Side-chain replacements in a nanobody against a polyketide cyclase

Target, a polyketide cyclase from Alphaproteobacteria: MSKDTDLTLERTLNAPRDLVWRAWTTPEHLRKWWAPKPYETTEVEMDLRPGGKFRARMIGPDDFDTGDKGEGCFLEIVEGEKIVWTTALAGGWRPNAPDGEECGGLIFTAVLTFSDAGDGRTHYRVLAMHTTPEGAKAHADMGFHEGWGTCADQLGEVAATLKG

Starting nanobody: QVQLVESGGGLVQPGGSLRLSCAASGIKLSKYTVGWYRQAPGKQRELVARSYGGGSTYYADSVKGRFTISRDNDKSTVYLQMNSLKPEDTAVYYCNINRLFMFYSDDKESWGQGTQVTVSS

The two are predicted to dock like this:
Amino acid sequence: MSKDTDLTLERTLNAPRDLVWRAWTTPEHLRKWWAPKPYETTEVEMDLRPGGKFRARMIGPDDFDTGDKGEGCFLEIVEGEKIVWTTALAGGWRPNAPDGEECGGLIFTAVLTFSDAGDGRTHYRVLAMHTTPEGAKAHADMGFHEGWGTCADQLGEVAATLKG
Amino acid sequence: QVQLVESGGGLVQPGGSLRLSCAASGIKLSKYTVGWYRQAPGKQRELVARSYGGGSTYYADSVKGRFTISRDNDKSTVYLQMNSLKPEDTAVYYCNINRLFMFYSDDKESWGQGTQVTVSS
């Protein structure tokens, strides 16, 4: 079914799709959930359009700090339904270094989909596509399922706090 | 302070082997991604091999099947076993460590002073 270059994550979030979308696409909300605690997101730069810059600064225990690194690029936005972004490019479609040094040694494209799950809930799916099986395995070893999974749970929590 | 000291370089004939060591002090190596880079005169530094904290490894195509990265977390030491050495492997080899989390890396990384490997033709 899935390629050995791909990692997937699914969640049913206890918030309506429009609120999950808003929590994802509003920088002030995104910084509340984008890092699994005890890590924190301190800066968010989000130009939500094809070719737009996407960067978040993360700090954590023992003075972990990503600084100016981590810039990626949005590829596709379908309002309320789909976000595609990549670590291969910086804003303006500019190539990042091919060794992935900008983003932890990883080159991947993430496809995120949002759909209604009934009863005011959202089906949230992440597909992370890597250039090689080794890249996917490295991402998994760096905590894809735990990290992205915790962040998805936090997304649902933040979305549930939002009101019209 | 993190300090990295490379050793094990030297002069070797083509086809020979060397084992590089990198002693890391001041850290718990198991929490870090470790790598070996090399730089030949007049060229940019290039990644040769990397060992992620979860056990995954990476090798540049030019060294696959010939080089093996390993680590001993209890001794805080990183190794690079280099077999079937070629004149093209001549370079200064540097040890590097960094903390990676998810797809992010710490902006603070540590480098050793390097150890010379010369493969005489």

Residues are numbered sequentially along each chain, without an antibody numbering scheme. All structures and outcomes here were computed, and none was measured in an assay.

The site combined a hydrophobic region, including target Pro36, Tyr39, Met58, Phe64 and Trp148, with an acidic stretch around Asp62 to Asp65 and a helix bearing Lys137, Ala138 and Met142. The nanobody's CDR3 loop engaged the first two, while CDR2 rested on the helix. Every replacement was made in the binder, on the best design so far.

The first design carried Tyr52Gln, at a CDR2 tyrosine that packed on target Ala138 and Met142. The modelled interface deteriorated. Glutamine found no steady partner, the pose shifted, and binder Ser56 lost its hydrogen bonds to target Asp141. The ring had probably helped seat CDR2 on the helix.

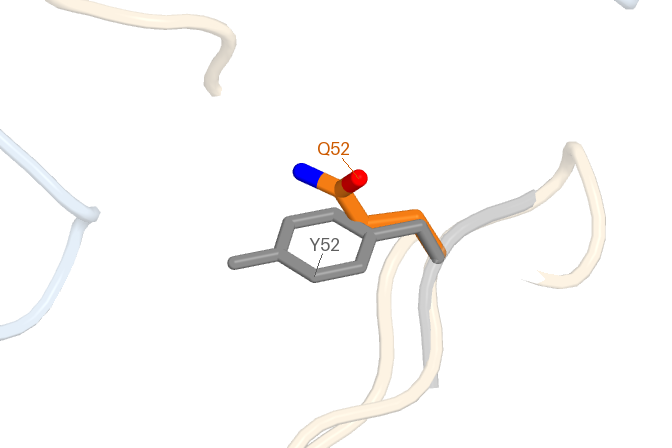
Tyr52Gln with the old binder laid onto the new pose, old side chain gray and new orange; target residues, blue in close-ups, are too distant to appear here. Only one of the repeated predictions is pictured each time, with dashes for its possible hydrogen bonds; the text follows the consensus of the predictions, so the two can differ.

Asn98Ile/Asp107Lys changed two CDR3 residues. Asn98 only grazed target Lys69, while Asp107 made a backbone hydrogen bond with target Asp65 but lay close to its like charge. This design was superior by the score, and both replacements were kept. Lys107 preserved the backbone bond and added a salt bridge to Asp65, despite nearby target Arg57. Ile98 remained marginal, so the charge reversal was the likelier cause, though it was not tested alone.

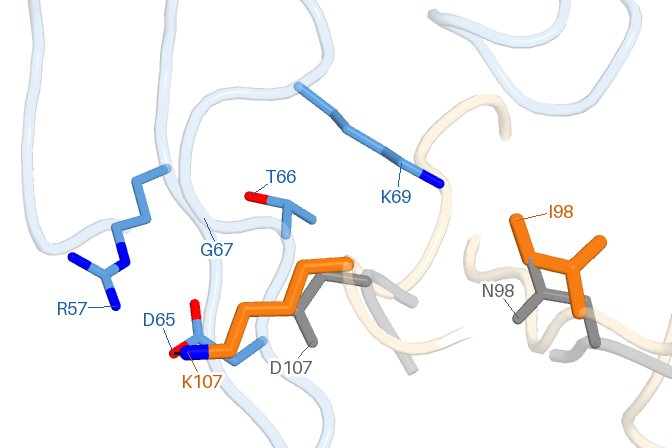
Asn98Ile/Asp107Lys with target Arg57, Asp65, Thr66, Gly67 and Lys69.

In Tyr52Ser/Arg99His, the tyrosine had touched target Ala138 and the Gly105 backbone. The arginine had hydrogen-bonded to the backbone of target Pro61 and Asp62 and packed on Phe64. The pair was predicted to weaken binding greatly. In a different pose, Ser52 bonded to target Glu146 and His99 to target Tyr39. Removing two anchors at once may have let the binder move.

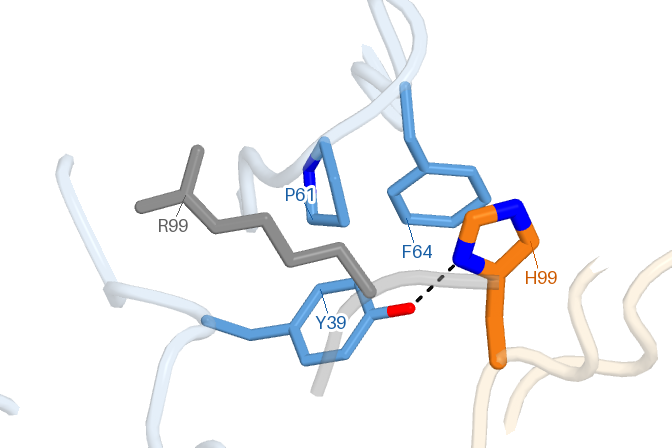
Arg99His with target Tyr39, Pro61 and Phe64, the old binder laid onto the new pose.

Arg99Asn altered only that arginine, with its bonds to the target backbone. It was far inferior by the score, and no reliable pose emerged. Asparagine, like histidine, lacks arginine's reach and dependable positive charge, which plausibly suited this acidic stretch.

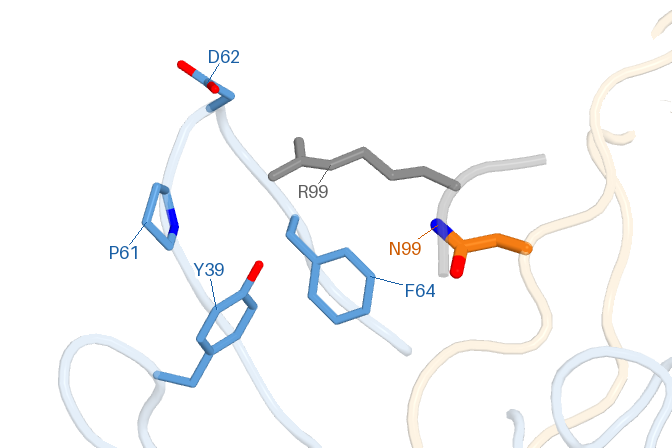
Arg99Asn laid onto the earlier pose, with target Tyr39, Pro61, Asp62 and Phe64.

Next came Leu100Met/Phe103Gly. Leu100 packed on target Gly104, and Phe103 bonded to that glycine's backbone while packing on target Trp85, Phe108 and Trp148. The modelled interface improved, and the pair was carried forward. Met100 lay against target Gly105, Leu106 and Met142, and Gly103 formed a backbone hydrogen bond with Leu106. Giving up a well-packed ring is usually costly, but the loop may have settled more comfortably without it.

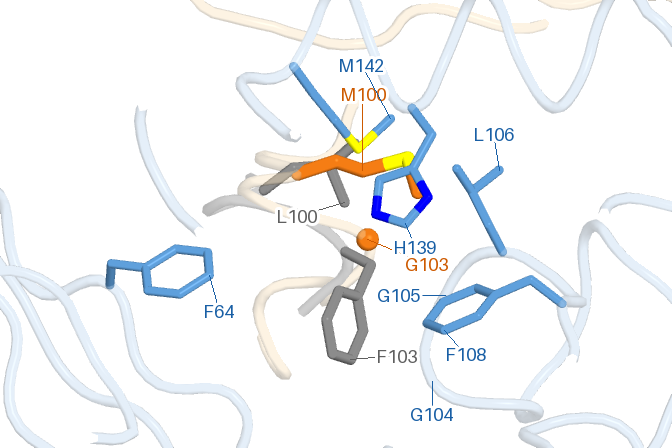
Leu100Met/Phe103Gly with target Gly104, Gly105, Leu106, Phe108 and Met142.

Ser105Gln/Lys107Tyr replaced a serine whose backbone bonded to target Gly104 and the lysine paired with target Asp65. Predicted binding weakened sharply, and the binder could not be placed with confidence. The lost charge may have contributed, but the starting design had docked without it, so added bulk was also a suspect.

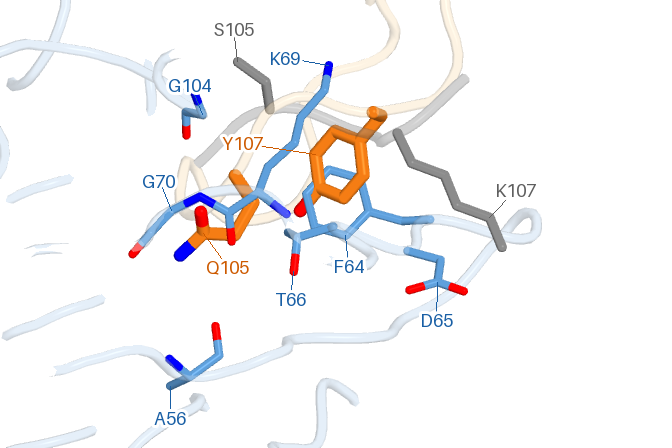
Ser105Gln/Lys107Tyr laid onto the earlier pose, with target Asp65, Lys69 and Gly104.

Before Tyr52Glu/Asp106Lys, Tyr52 packed on target Leu106, Ala138 and Met142, while Asp106 touched target Phe64 and bonded through its backbone to target Lys69. The modelled interface deteriorated severely. The pose shifted, leaving Glu52 against target Asp141 and Lys106 against target Asp65 and Thr66. A carboxylate probably suited the tyrosine's nonpolar patch poorly, although the lysine's share could not be separated.

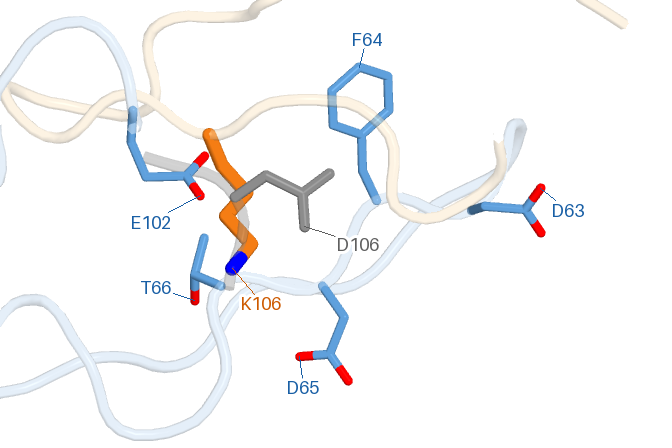
Asp106Lys with target Asp63, Phe64, Asp65 and Thr66.

Gly54Tyr/Phe101Thr involved a glycine at the fringe of target Lys137 and Asp141 and a phenylalanine nestled among target Pro36, Tyr39, Met58 and Phe64. The result was inferior by the score. Tyr54 reached Asp141, but Thr101 retained only Tyr39 and Phe64, and binder Met102 and Tyr104 lost target Trp148. Threonine was probably too small for the pocket.

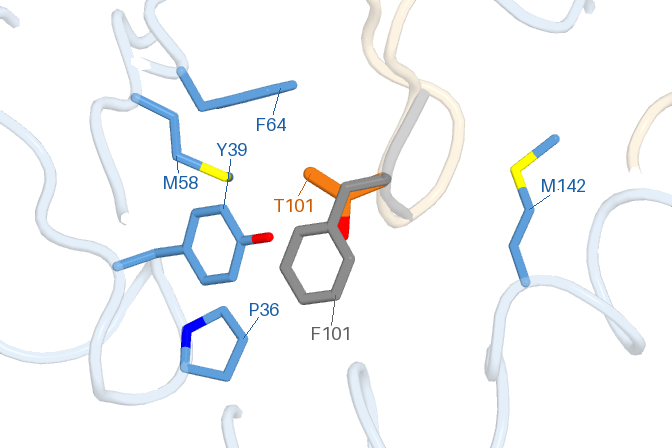
Phe101Thr with target Pro36, Tyr39, Met58 and Phe64.

Gly54Lys/Asp106Pro changed the same peripheral glycine and the aspartate beside target Phe64 and Lys69. It was predicted to weaken binding greatly and gave no trustworthy pose. Proline restricts the backbone and has no amide hydrogen, so it may have distorted CDR3; Lys54 might also have been repelled by target Lys137.

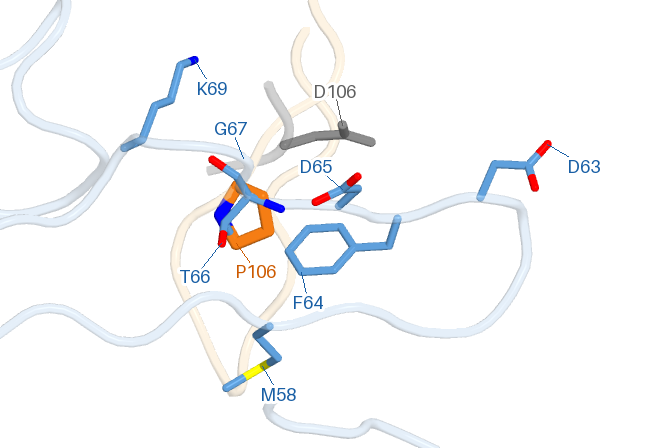
Asp106Pro laid onto the earlier pose, with target Phe64, Asp65 and Lys69.

In Tyr104Ile/Lys107Trp, the tyrosine had hydrogen-bonded to target Trp34 and packed on Met58, Thr66 and Trp148, and the lysine had paired with target Asp65. By the score this design was far inferior. With no dependable pose, one could only infer that a branched residue in the pocket, a large ring in the lysine's place, or both fitted badly.

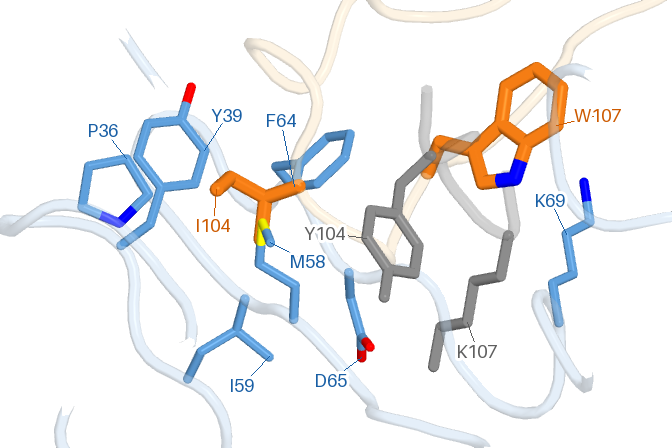
Tyr104Ile/Lys107Trp laid onto the earlier pose, with target Met58, Phe64, Asp65 and Lys69.

Ser105Ala/Lys107Pro returned to the residues bonded to target Gly104 and Asp65. The modelled interface deteriorated. Ala105 merely packed on Gly104, and Pro107 lay on target Thr66 and Lys69. Proline kept neither the salt bridge nor the backbone bond to Asp65, a likely source of the decline.

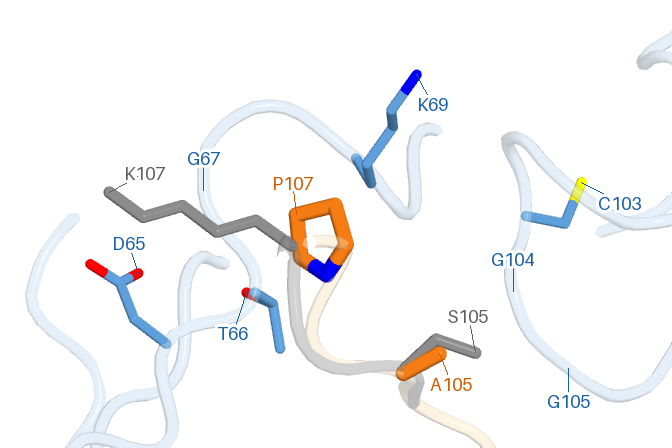
Ser105Ala/Lys107Pro with target Asp65, Thr66, Lys69 and Gly104.

Ile98Phe/Tyr104Met exchanged an isoleucine that scarcely met target Lys69 and the tyrosine bonded to target Trp34. Predicted binding was essentially unchanged, and the pair was not kept. Met104 retained only target Thr66, while Phe98 gained target Cys103. Gains may have offset losses, so the tyrosine's hydrogen bond appeared dispensable in this setting.

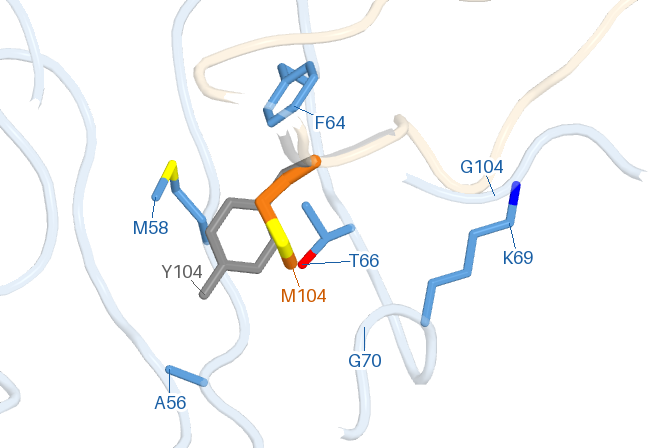
Tyr104Met with target Met58, Phe64, Thr66 and Lys69.

Gly53Arg/Ser56Ala lay in CDR2, where Gly53 had no stable contact and Ser56 packed on target Lys137 and Ala138 and hydrogen-bonded to Asp141. The pair was predicted to strengthen binding and joined the best design so far. Arg53 only brushed Asp141, Ala56 kept the packing, and the backbone of binder Gly54 gained a bond to Lys137. A snugger fit on the helix or the added positive charge could have been responsible.

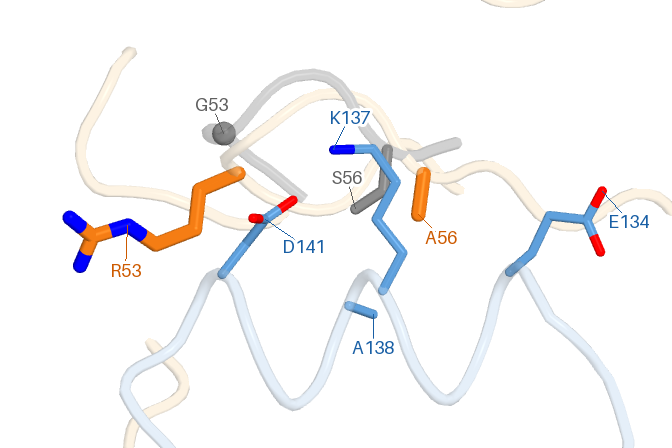
Gly53Arg/Ser56Ala with target Glu134, Lys137, Ala138 and Asp141.

Arg50Lys/Phe101Glu replaced an arginine bonded to the backbone of target Asp99 and the phenylalanine in the pocket by target Met58. The modelled interface deteriorated markedly. Lys50 hardly reached target Glu101, and the binder's new glutamate touched only target Tyr39 and Phe64. Placing a charge among nonpolar groups was probably expensive, on top of the lost arginine bond.

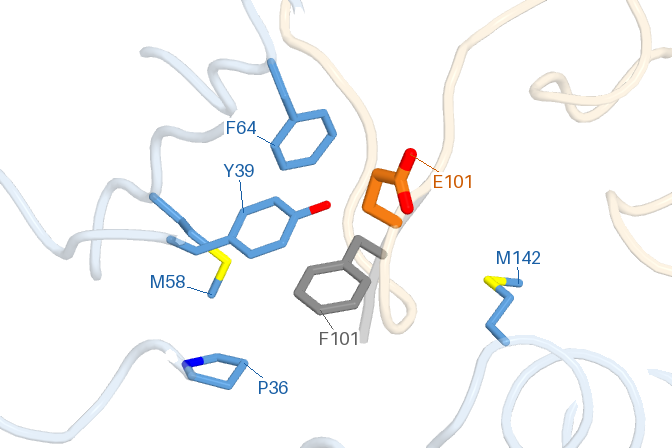
Phe101Glu with target Pro36, Tyr39, Met58 and Phe64.

Ser105Met changed just the serine whose backbone bonded to target Gly104. It proved superior by the score and was retained. Methionine kept that bond and packed on target Gly104 and Gly105, while binder Thr57 and Tyr58 gained contacts with target Glu134 and Asp99, respectively. Glycines leave their backbone exposed, and a flexible nonpolar chain probably covered it well.

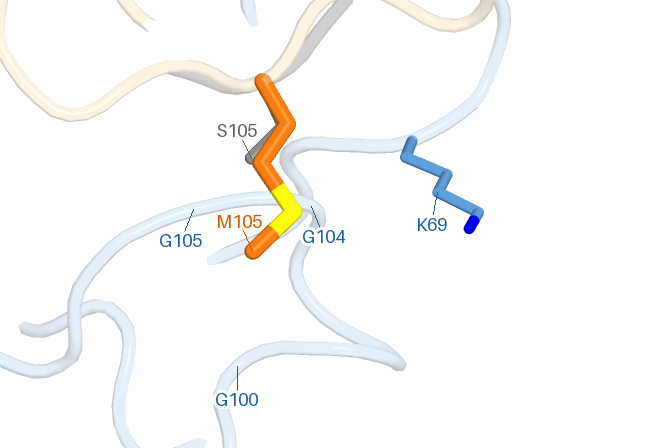
Ser105Met with target Lys69, Gly100, Gly104 and Gly105.

In Ala56Gln/Lys108Asn, the alanine had packed on target Glu134, Lys137 and Ala138, and the lysine had packed on target Asp63 and bonded to its backbone. Binding was predicted to weaken substantially. Asn108 kept only the bond, Gln56 lost Glu134, and binder Gly54 and Thr57 lost their backbone bonds to the helix. Glutamine may have crowded CDR2 away, while asparagine removed a positive charge beside the acidic stretch.

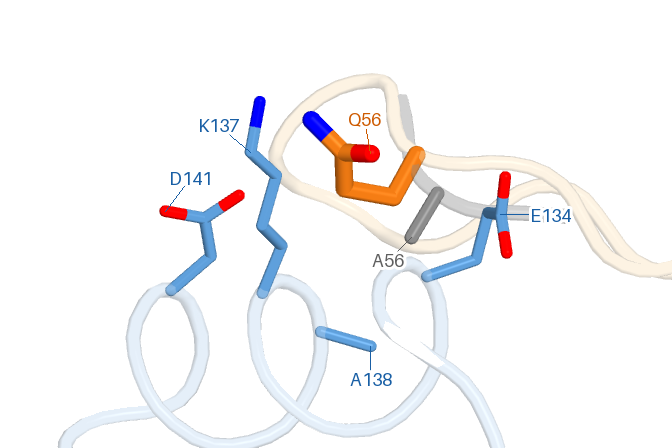
Ala56Gln with target Glu134, Lys137, Ala138 and Asp141.

Tyr52Glu/Tyr104Trp replaced the tyrosine on target Leu106, Ala138 and Met142 and the one bonded to target Trp34. The design was far inferior by the score, with no convincing pose. Glu52 had already featured in a poor result, so tryptophan could not be judged separately.

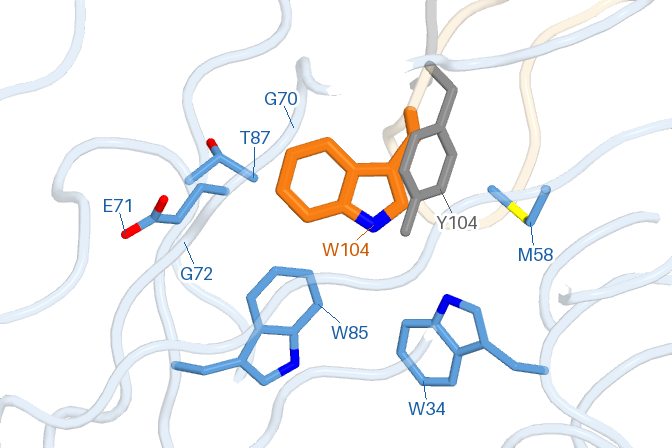
Tyr104Trp laid onto the earlier pose, with target Trp34, Met58 and Trp85.

Arg50Asn/Met105Ser removed an arginine that bonded to the target's Asp99 backbone and formed a salt bridge with its Glu101, along with the methionine on target Gly104 and Gly105. The modelled interface deteriorated. Both new residues made only glancing contact, and framework Tyr37 lost target Glu101. Undoing the methionine's gain probably explained some of this, and the lost salt bridge may have added to it.

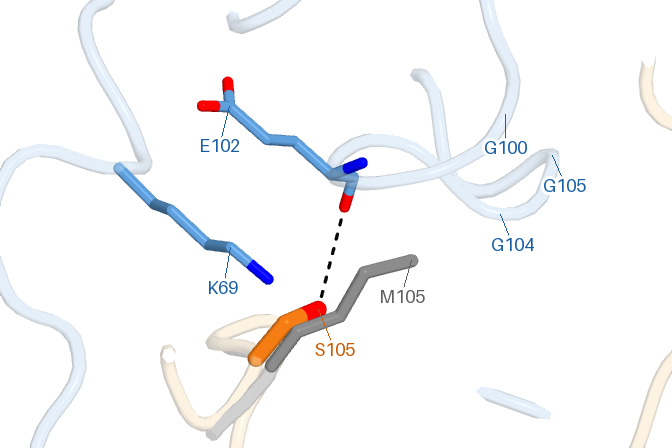
Met105Ser with target Lys69, Gly104 and Gly105.

The overall best design carried Gly53Arg/Ser56Ala/Asn98Ile/Leu100Met/Phe103Gly/Ser105Met/Asp107Lys. It was far superior to the start by the score, and its interface was predicted with confidence.

Final nanobody: QVQLVESGGGLVQPGGSLRLSCAASGIKLSKYTVGWYRQAPGKQRELVARSYRGGATYYADSVKGRFTISRDNDKSTVYLQMNSLKPEDTAVYYCNIIRMFMGYMDKKESWGQGTQVTVSS

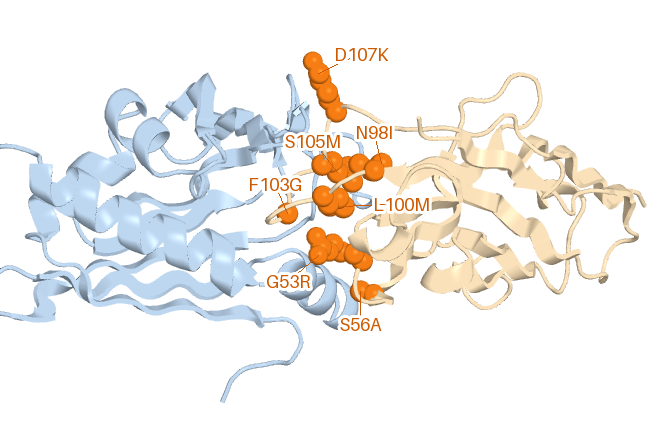
The final complex, with the target pale blue, the binder pale orange and side chains that differ from the start as orange spheres.

The predictions favored a CDR3 that filled the target's hydrophobic region with binder Phe101, Met102 and Tyr104, though methionine was tolerated at 104 alongside Phe98. Flexible nonpolar chains at binder 100 and 105, with glycine at 103, suited the target's Gly104 to Leu106 loop. Long, positive side chains were favored by acidic stretches: binder Arg99, Lys107 and Lys108 along target Asp62 to Asp65, and binder Arg50 at target Asp99 and Glu101. Against the helix, the preference was for an aromatic Tyr52 and a small residue at 56.

The predictions disfavored shortening Arg99 and replacing Tyr52 with a polar residue. On the weaker evidence of paired replacements, they also argued against a small or charged residue at binder 101, bulk at 56, lysine at 106, aromatic rings at 107, and proline at 106 or 107.